The target is a bacterial family 3 substrate-binding protein of an ABC transporter. The site of interest spans helices, loops and a few strand residues, mixing charged side chains with hydrophobic ones.

Target sequence: MLKKLSVIALTSLALATSATSFAKDSLLERINNKGVVTVGTEGTYAPFTYHDESGKLTGYDVEVTRAVAEKLGIKVEFKETNWDSMLAGLKAGRFDLVANQVALTTPERQAIFDKSESYNWSGAVLVAPKDETRIHKVEDVKGLRAAQSLTSNYGELAQKYGAKLVPVDGLAQSIKVIETKRADFTFNDSLAILDYIKKNPKSDLKIFWESDDKVGAGLVVDKGNDEALSKISNAIIELRNEGKLKALGEQFFGRDVSVK

Starting nanobody: EVQLVESGGGVVQPGGSLRLSCAASGFTFSTYENYWYRQAAGIERELIASIFAGGITYYVDSVKGRFTISRDNSENTMYLQMNSLRAEDTGLYYCATVLSGGGQPRSVWGQGTLVTVSS

This is the structural model for those sequences.
Amino acid sequence: MLKKLSVIALTSLALATSATSFAKDSLLERINNKGVVTVGTEGTYAPFTYHDESGKLTGYDVEVTRAVAEKLGIKVEFKETNWDSMLAGLKAGRFDLVANQVALTTPERQAIFDKSESYNWSGAVLVAPKDETRIHKVEDVKGLRAAQSLTSNYGELAQKYGAKLVPVDGLAQSIKVIETKRADFTFNDSLAILDYIKKNPKSDLKIFWESDDKVGAGLVVDKGNDEALSKISNAIIELRNEGKLKALGEQFFGRDVSVK
Amino acid sequence: EVQLVESGGGVVQPGGSLRLSCAASGFTFSTYENYWYRQAAGIERELIASIFAGGITYYVDSVKGRFTISRDNSENTMYLQMNSLRAEDTGLYYCATVLSGGGQPRSVWGQGTLVTVSS
């Protein structure tokens, strides 16, 4: 009797050590068990992640994430977080995923995070007033005045083409200085410009050039989640093939943004 | 114009300590992700430590417990405290920041500071 009880006790202890692997279930385990996955997002960055007129969280990134969750049979809980805390929160495990237009284009981020299959693509566009006559190709901006943030990649792009920088704090100010003829053009993100034009149909602005160099945004996870990320990526591929990402792109931007 | 400038490199004996500094101009460290990298001769640069905007830190296994990344927001300066130095720690040490305020992320790198651990 006592020897059989000792074997049972060791078996129970082994099960207890298996429970420590579930003290905080892995992302993969929660996907497989049809559980809850937590997702960091800003909620203040229309049309990607924002609150609609009814106060509901929505946007392209948010609705793509909900569609992925439906495809996988999981529930998502959004954690609204400032951008400054977003990547730190992901690394600290405050949430499992980030849905916030994140691209992993720098080796620094790639060293510590992984990204899903891209759910949208964007690139640089050149924007100027419709009556602009000097710009026929991007190289024509040499010597023209570019309204740009000094810390953005678009400021760097303007310098590469030999434009003179007019420092501004963001897209809204860029457009204002162009409209008041204190700058001639701006480079910016294609999706940001599509959203601006959609919201401002009386705008006198036109896209004169689009870069062929596109970057993809995706769901971002901490390192060590390769199998979970593969399931998420496959869901995104299925949603693209089914036309769901196209429908969401048309809803939020007026065109499909899910293919390069 | 944005810049990073490293300092504090030098020659040290095994088991010794050095503190590297990285001064930023044209932007504020506390807003962005900040990194230390090193490059030994004939090897690609490798990440060794990071500090995020919210102050959370990350270390690769080879330096964990020996190196400490920190920043002084009032001085706009990042530091790498290196203790228990080994010959394998010899190399050029770079600081880097990823700027992400208004488009695609953009990397800014310093010129590097040389650390030599000699027996």

Structures and outcomes alike are computer predictions, and nothing here is measured in a laboratory. Residues are numbered sequentially along each chain, not by an antibody scheme. Each trial mutates the best nanobody so far, called the baseline, and is compared with it.

## Trial 1: Positions 31 and 56

The starting nanobody has no reliable pose from which to read contacts. What do Thr31Arg in CDR1 and Ile56Val in CDR2 do?

Together they are predicted to improve binding, and both enter the baseline. Val56 rests against target Ala88, while Arg31 grazes target Asp84. A snugger fit or charge attraction could be responsible.

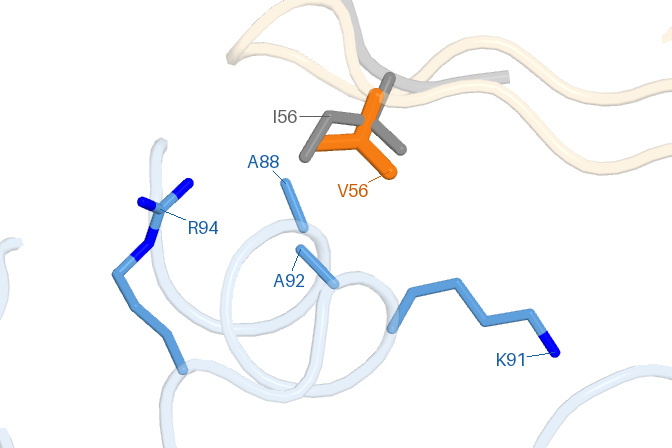
Ile56Val near target Ala88, Lys91 and Ala92, with the old side chain gray, the new one orange and target residues blue. Dashes in these pictures mark polar contacts in a single prediction; only those that persist from model to model count as bonds in the text.

## Trial 2: Positions 58, 98 and 99

Tyr58 in CDR2 lies against target Lys91 and Ile112. In CDR3, Val98 meets target Thr106 and Glu108, and Leu99 meets target Thr151. How do Tyr58Trp, Val98Gly and Leu99Glu fare?

Predicted affinity falls sharply, and the baseline stays. No dependable pose remains, perhaps because the mutations disturb packing in both loops.

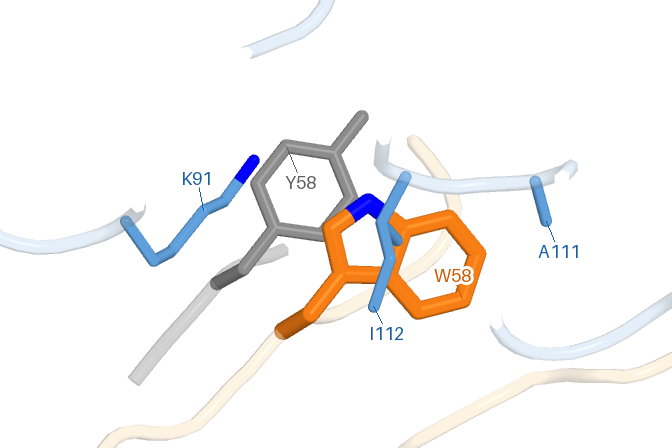
Tyr58Trp beside target Lys91, Ala111 and Ile112.

## Trial 3: Positions 50, 58 and 100

What about Ser50Asn, Tyr58Val and Ser100Leu? Ser50 brushes target Ile112, which Tyr58 also contacts, and Ser100 packs against and hydrogen-bonds to target Trp83.

This variant is predicted to bind more weakly and is dropped. Its placement is uncertain, but losing the aromatic ring or Ser100's hydroxyl may matter.

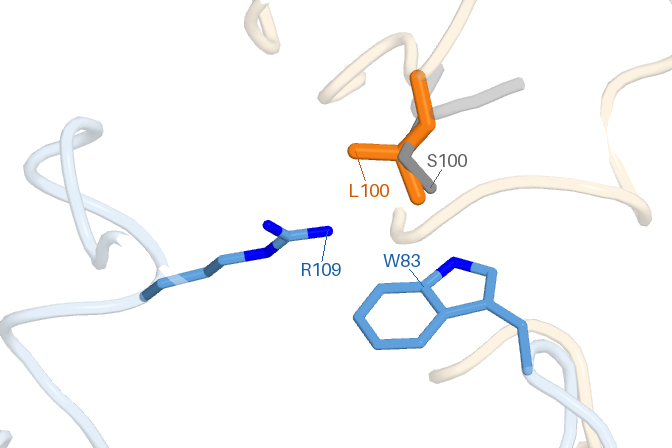
Ser100Leu beside target Trp83 and Arg109.

## Trial 4: Position 33

Glu33 in CDR1 touches target Leu87 and forms a salt bridge with target Arg109. What follows from Glu33Arg?

The mutation is predicted to be very harmful and is not kept. The nanobody has no clear pose, plausibly because attraction to Arg109 becomes repulsion.

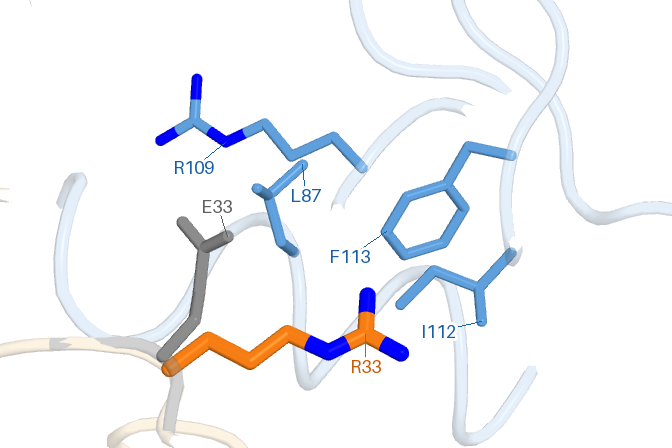
Glu33Arg, laid onto the earlier pose, near target Leu87 and Arg109.

## Trial 5: Position 56

Val56 sits against target Ala88. How does Val56Lys compare?

It is expected to reduce affinity greatly, so valine stays. No trustworthy pose emerges; a long, charged side chain probably suits alanine's small nonpolar surface poorly.

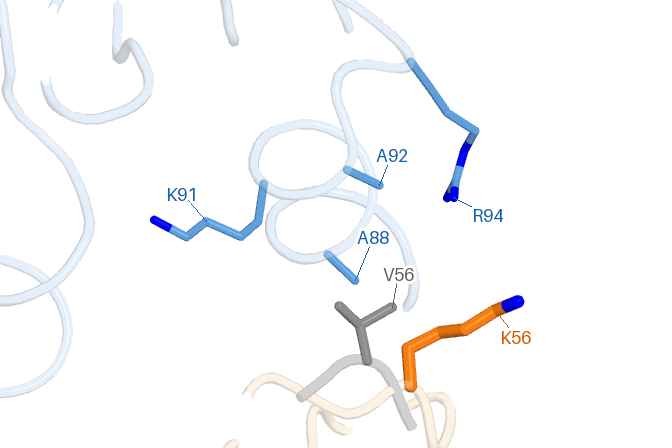
Val56Lys among target Ala88, Lys91, Ala92 and Arg94.

## Trial 6: Positions 31, 35 and 98

Arg31 skims target Asp84, Tyr35 in CDR1 meets target Glu108, and Val98 meets target Thr106 and Glu108. What happens with Arg31His, Tyr35Asn and Val98Arg?

The set is predicted to impair binding severely and is discarded. With the pose unresolved, crowding by Arg98 and loss of Tyr35's ring are only possible explanations.

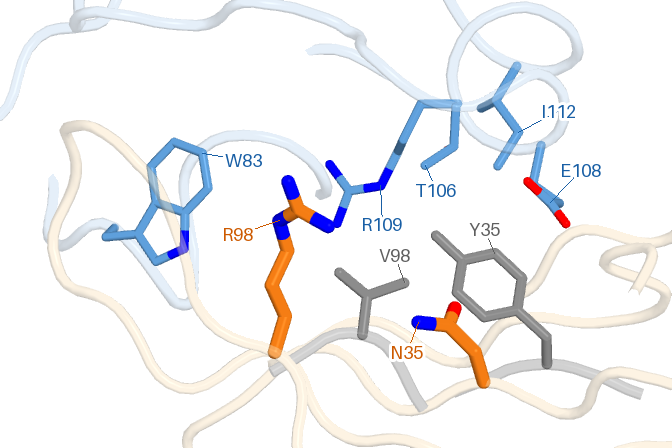
Val98Arg and Tyr35Asn near target Thr106, Glu108 and Arg109.

## Trial 7: Position 106

Arg106 in CDR3 forms a salt bridge with target Glu156, touches target Ser152 and hydrogen-bonds to the backbone of target Leu150. What does Arg106Ile do?

Predicted affinity rises, and Ile106 joins the baseline. It lies against target Thr151, Ser152, Asn153 and Glu156, although binder Glu33 loses its packing and Ser100 its hydrogen bond to target Trp83. Polar contacts must repay the cost of shedding water, so nonpolar packing may be the better bargain here.

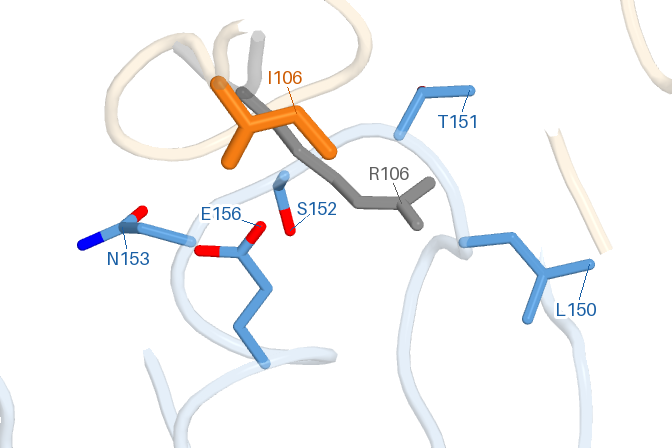
Arg106Ile beside target Leu150, Thr151, Ser152, Asn153 and Glu156.

## Trial 8: Positions 35, 53 and 106

How do Tyr35Phe, Ala53Glu and Ile106Leu fare together? Tyr35 contacts target Glu108, Ala53 in CDR2 contacts target Asp84, and Ile106 holds the patch just described.

They are expected to enhance affinity, and all carry forward. Phe35 reaches target Glu108 and Ile112, Glu53 adds packing and a hydrogen bond with target Ser85, and Leu106 retains target Ser152 and Glu156. Elsewhere, Val56 gains target Lys91, while binder Gln104 and Pro105 lose target Val215 and Arg109, respectively. The added contacts may outweigh the losses, but no single mutation can take the credit.

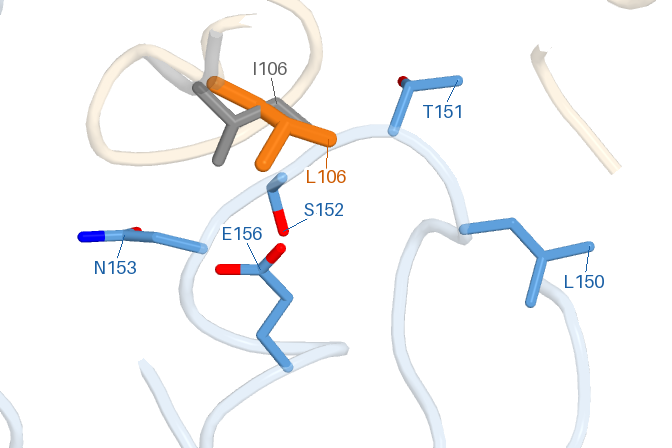
Ile106Leu beside target Thr151, Ser152, Asn153 and Glu156.

## Trial 9: Positions 53 and 101

Glu53 engages target Asp84 and Ser85, while Gly101 in CDR3 hardly reaches target Ser149 and Thr151. What comes of Glu53Ser with Gly101Arg?

The variant is predicted to bind far more weakly, so the baseline holds. Ser53 loses Ser85 but hydrogen-bonds to Asp84's backbone, and Arg101 forms a salt bridge with target Glu42 and leans on target Trp83. Binder Gly103 and Gln104 gain hydrogen bonds, yet Val98 and Ser100 lose contacts with target Arg109, and Ser100 its packing against Trp83. These mixed changes do not readily explain so large a drop.

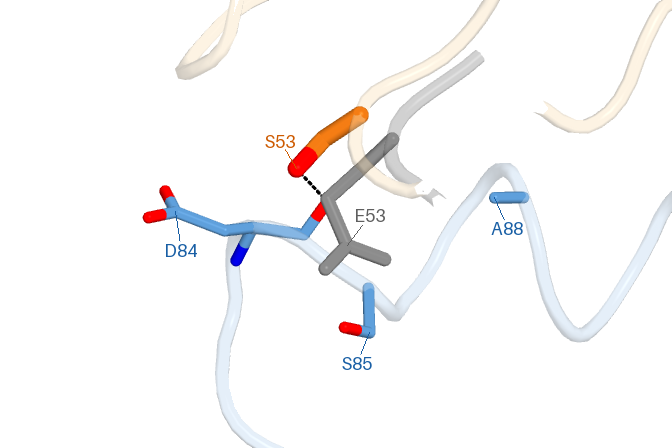
Glu53Ser beside target Asp84, Ser85 and Ala88.

## Trial 10: Position 107

Ser107 in CDR3 hydrogen-bonds to target Glu108. What is the effect of Ser107Leu?

Predicted affinity falls steeply, and serine is retained. The nanobody cannot be placed reliably, perhaps because leucine puts nonpolar bulk where the carboxylate had a hydrogen-bond donor.

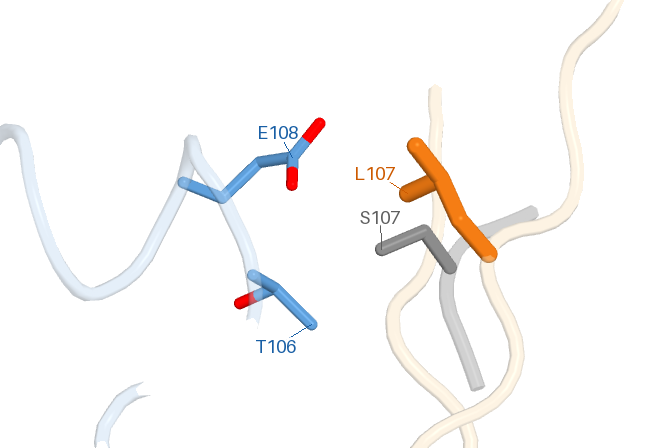
Ser107Leu beside target Thr106 and Glu108.

## Trial 11: Position 56

Val56 now rests on target Lys91 and Ala92. How does Val56Glu fare?

It is predicted to be strongly harmful and is set aside. The pose is uncertain despite the potential attraction to Lys91. Since lysine also fares badly, this position seems to prefer a compact, uncharged side chain.

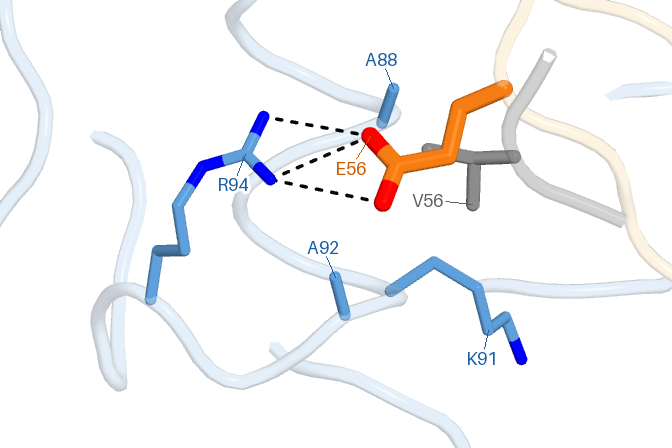
Val56Glu among target Ala88, Lys91, Ala92 and Arg94.

## Trial 12: Positions 31, 101 and 103

Arg31 now forms a salt bridge with target Asp84, while Gly101 and Gly103 lightly touch the target between Ser149 and Tyr154. What do Arg31Asn, Gly101Arg and Gly103Ser bring?

They are expected to reduce affinity markedly, and none is kept. No convincing pose remains; losing the salt bridge or glycine's backbone freedom could be why.

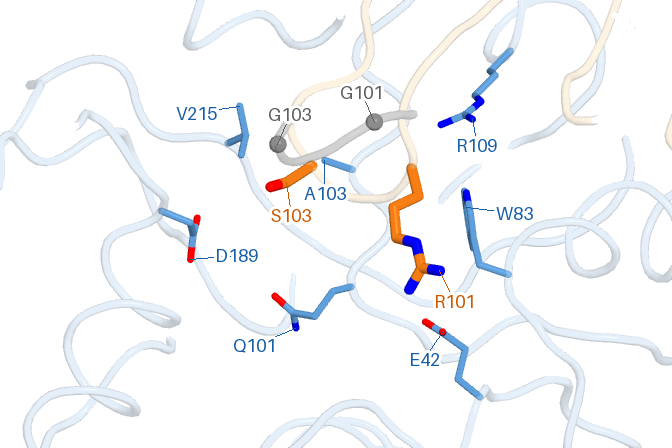
Gly103Ser and Gly101Arg, laid onto the earlier pose, near target Glu42, Trp83, Gln101 and Asp189.

## Trial 13: Positions 35 and 98

What if Phe35Tyr accompanies Val98Asp? Phe35 contacts target Glu108 and Ile112, and Val98 contacts target Thr106, Glu108 and Arg109.

The pair is predicted to impair binding greatly, leaving the baseline unchanged. New contacts cannot be assigned. Because earlier baselines accommodate Tyr35, suspicion falls on Asp98, which would put negative charge beside Glu108.

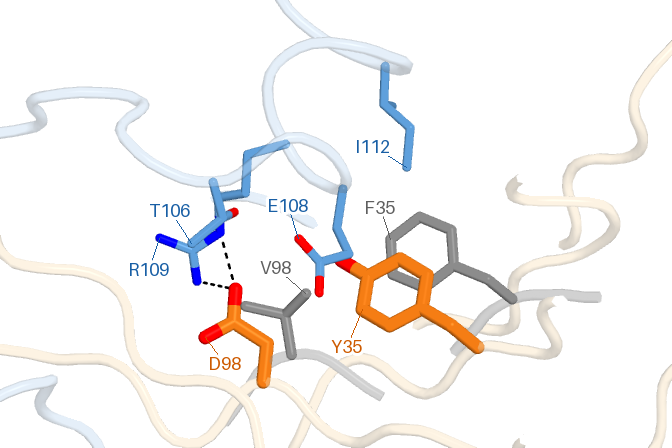
Val98Asp and Phe35Tyr near target Thr106, Glu108, Arg109 and Ile112.

## Trial 14: Positions 33 and 52

Glu33 pairs with target Arg109, and Phe52 in CDR2 nestles among target Leu87, Ala88, Lys91, Ile112 and Phe113. How do Glu33Phe and Phe52Trp compare?

This variant is predicted to bind much more weakly and is dropped. It lacks a reliable pose, possibly through the missing salt bridge, an overfilled hydrophobic patch, or both.

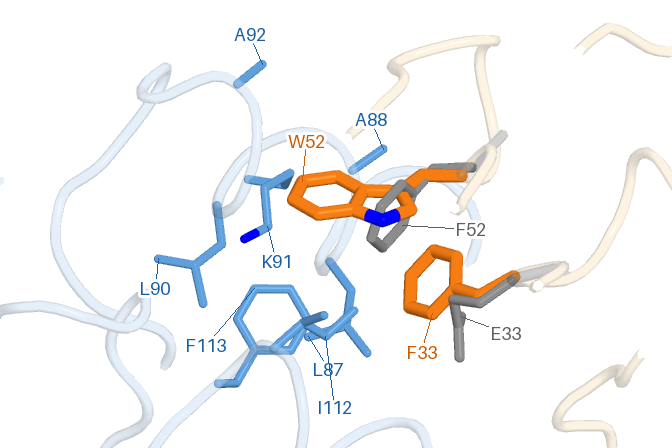
Phe52Trp and Glu33Phe, laid onto the earlier pose, near target Leu87, Lys91, Ile112 and Phe113.

## Trial 15: Positions 52, 53 and 100

Phe52 occupies that same patch, Glu53 hydrogen-bonds to target Ser85, and Ser100 touches target Trp83 and hydrogen-bonds to target Arg109. What results from Phe52Val, Glu53Leu and Ser100Asp?

Predicted affinity falls a long way, and the baseline stands. The pose is unclear, but valine may underfill the patch, and leucine's side chain cannot hydrogen-bond.

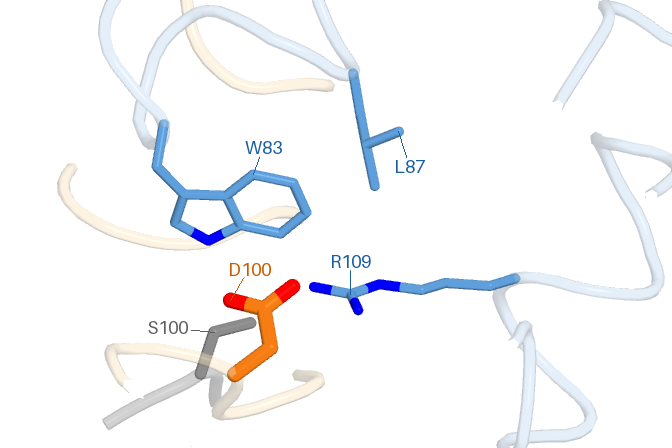
Ser100Asp, laid onto the earlier pose, near target Trp83, Leu87 and Arg109.

## Trial 16: Position 35

Phe35 lies against target Glu108 and Ile112. What does Phe35Trp do?

It is predicted to be highly harmful, so phenylalanine stays. No dependable pose is found. With both phenylalanine and tyrosine accommodated here, tryptophan's double ring is probably too large.

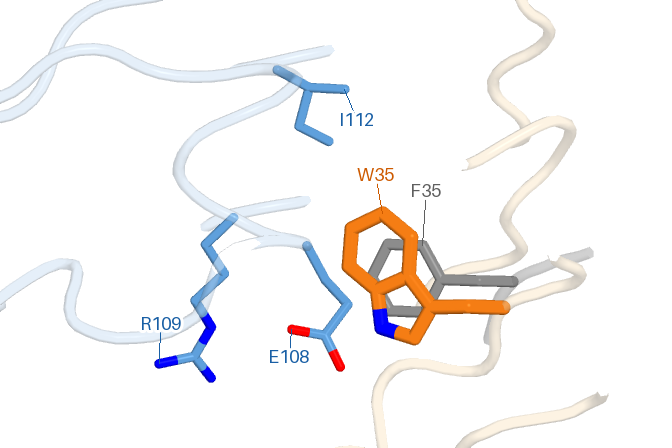
Phe35Trp beside target Glu108, Arg109 and Ile112.

## The resulting design

The best design overall comes from trial 8 and differs from the start by Thr31Arg, Tyr35Phe, Ala53Glu, Ile56Val and Arg106Leu. It is predicted to bind far more tightly than the start, with moderate confidence in the modelled interface.

Final sequence: EVQLVESGGGVVQPGGSLRLSCAASGFTFSRYENFWYRQAAGIERELIASIFEGGVTYYVDSVKGRFTISRDNSENTMYLQMNSLRAEDTGLYYCATVLSGGGQPLSVWGQGTLVTVSS

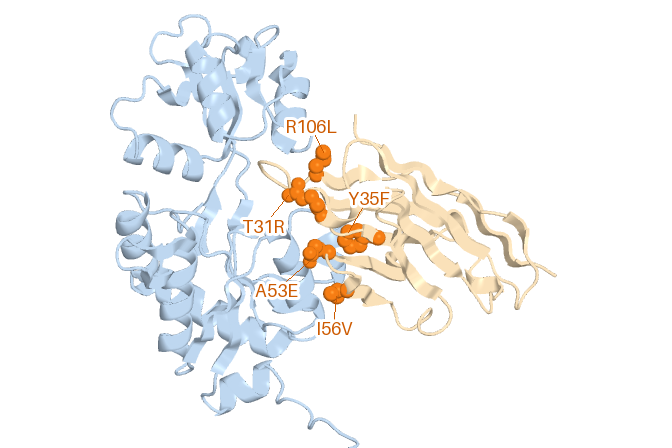
The whole final complex, with the target pale blue, the binder pale orange and side chains that differ from the start as orange spheres.

Against this target, the predictions favor single aromatic rings at binder positions 35, 52 and 58, gathered around target Ile112, with compact valines at 56 and 98. Aliphatic side chains at 99 and 106 suit the target surface from Thr151 to Glu156, where the backbone of binder Gln104 also hydrogen-bonds to target Asn153.

They also favor matched polar partners: binder Glu33 and Ser100 for target Arg109, binder Ser107 and framework Trp109 for target Glu108, and binder Arg31 and Glu53 for target Asp84 and Ser85.

The evidence is clearest where mutations stand alone. There the predictions favor isoleucine over arginine at binder position 106, and avoiding a positive charge at 33, tryptophan at 35, either charge at 56, and nonpolar bulk in place of the hydroxyl at 107.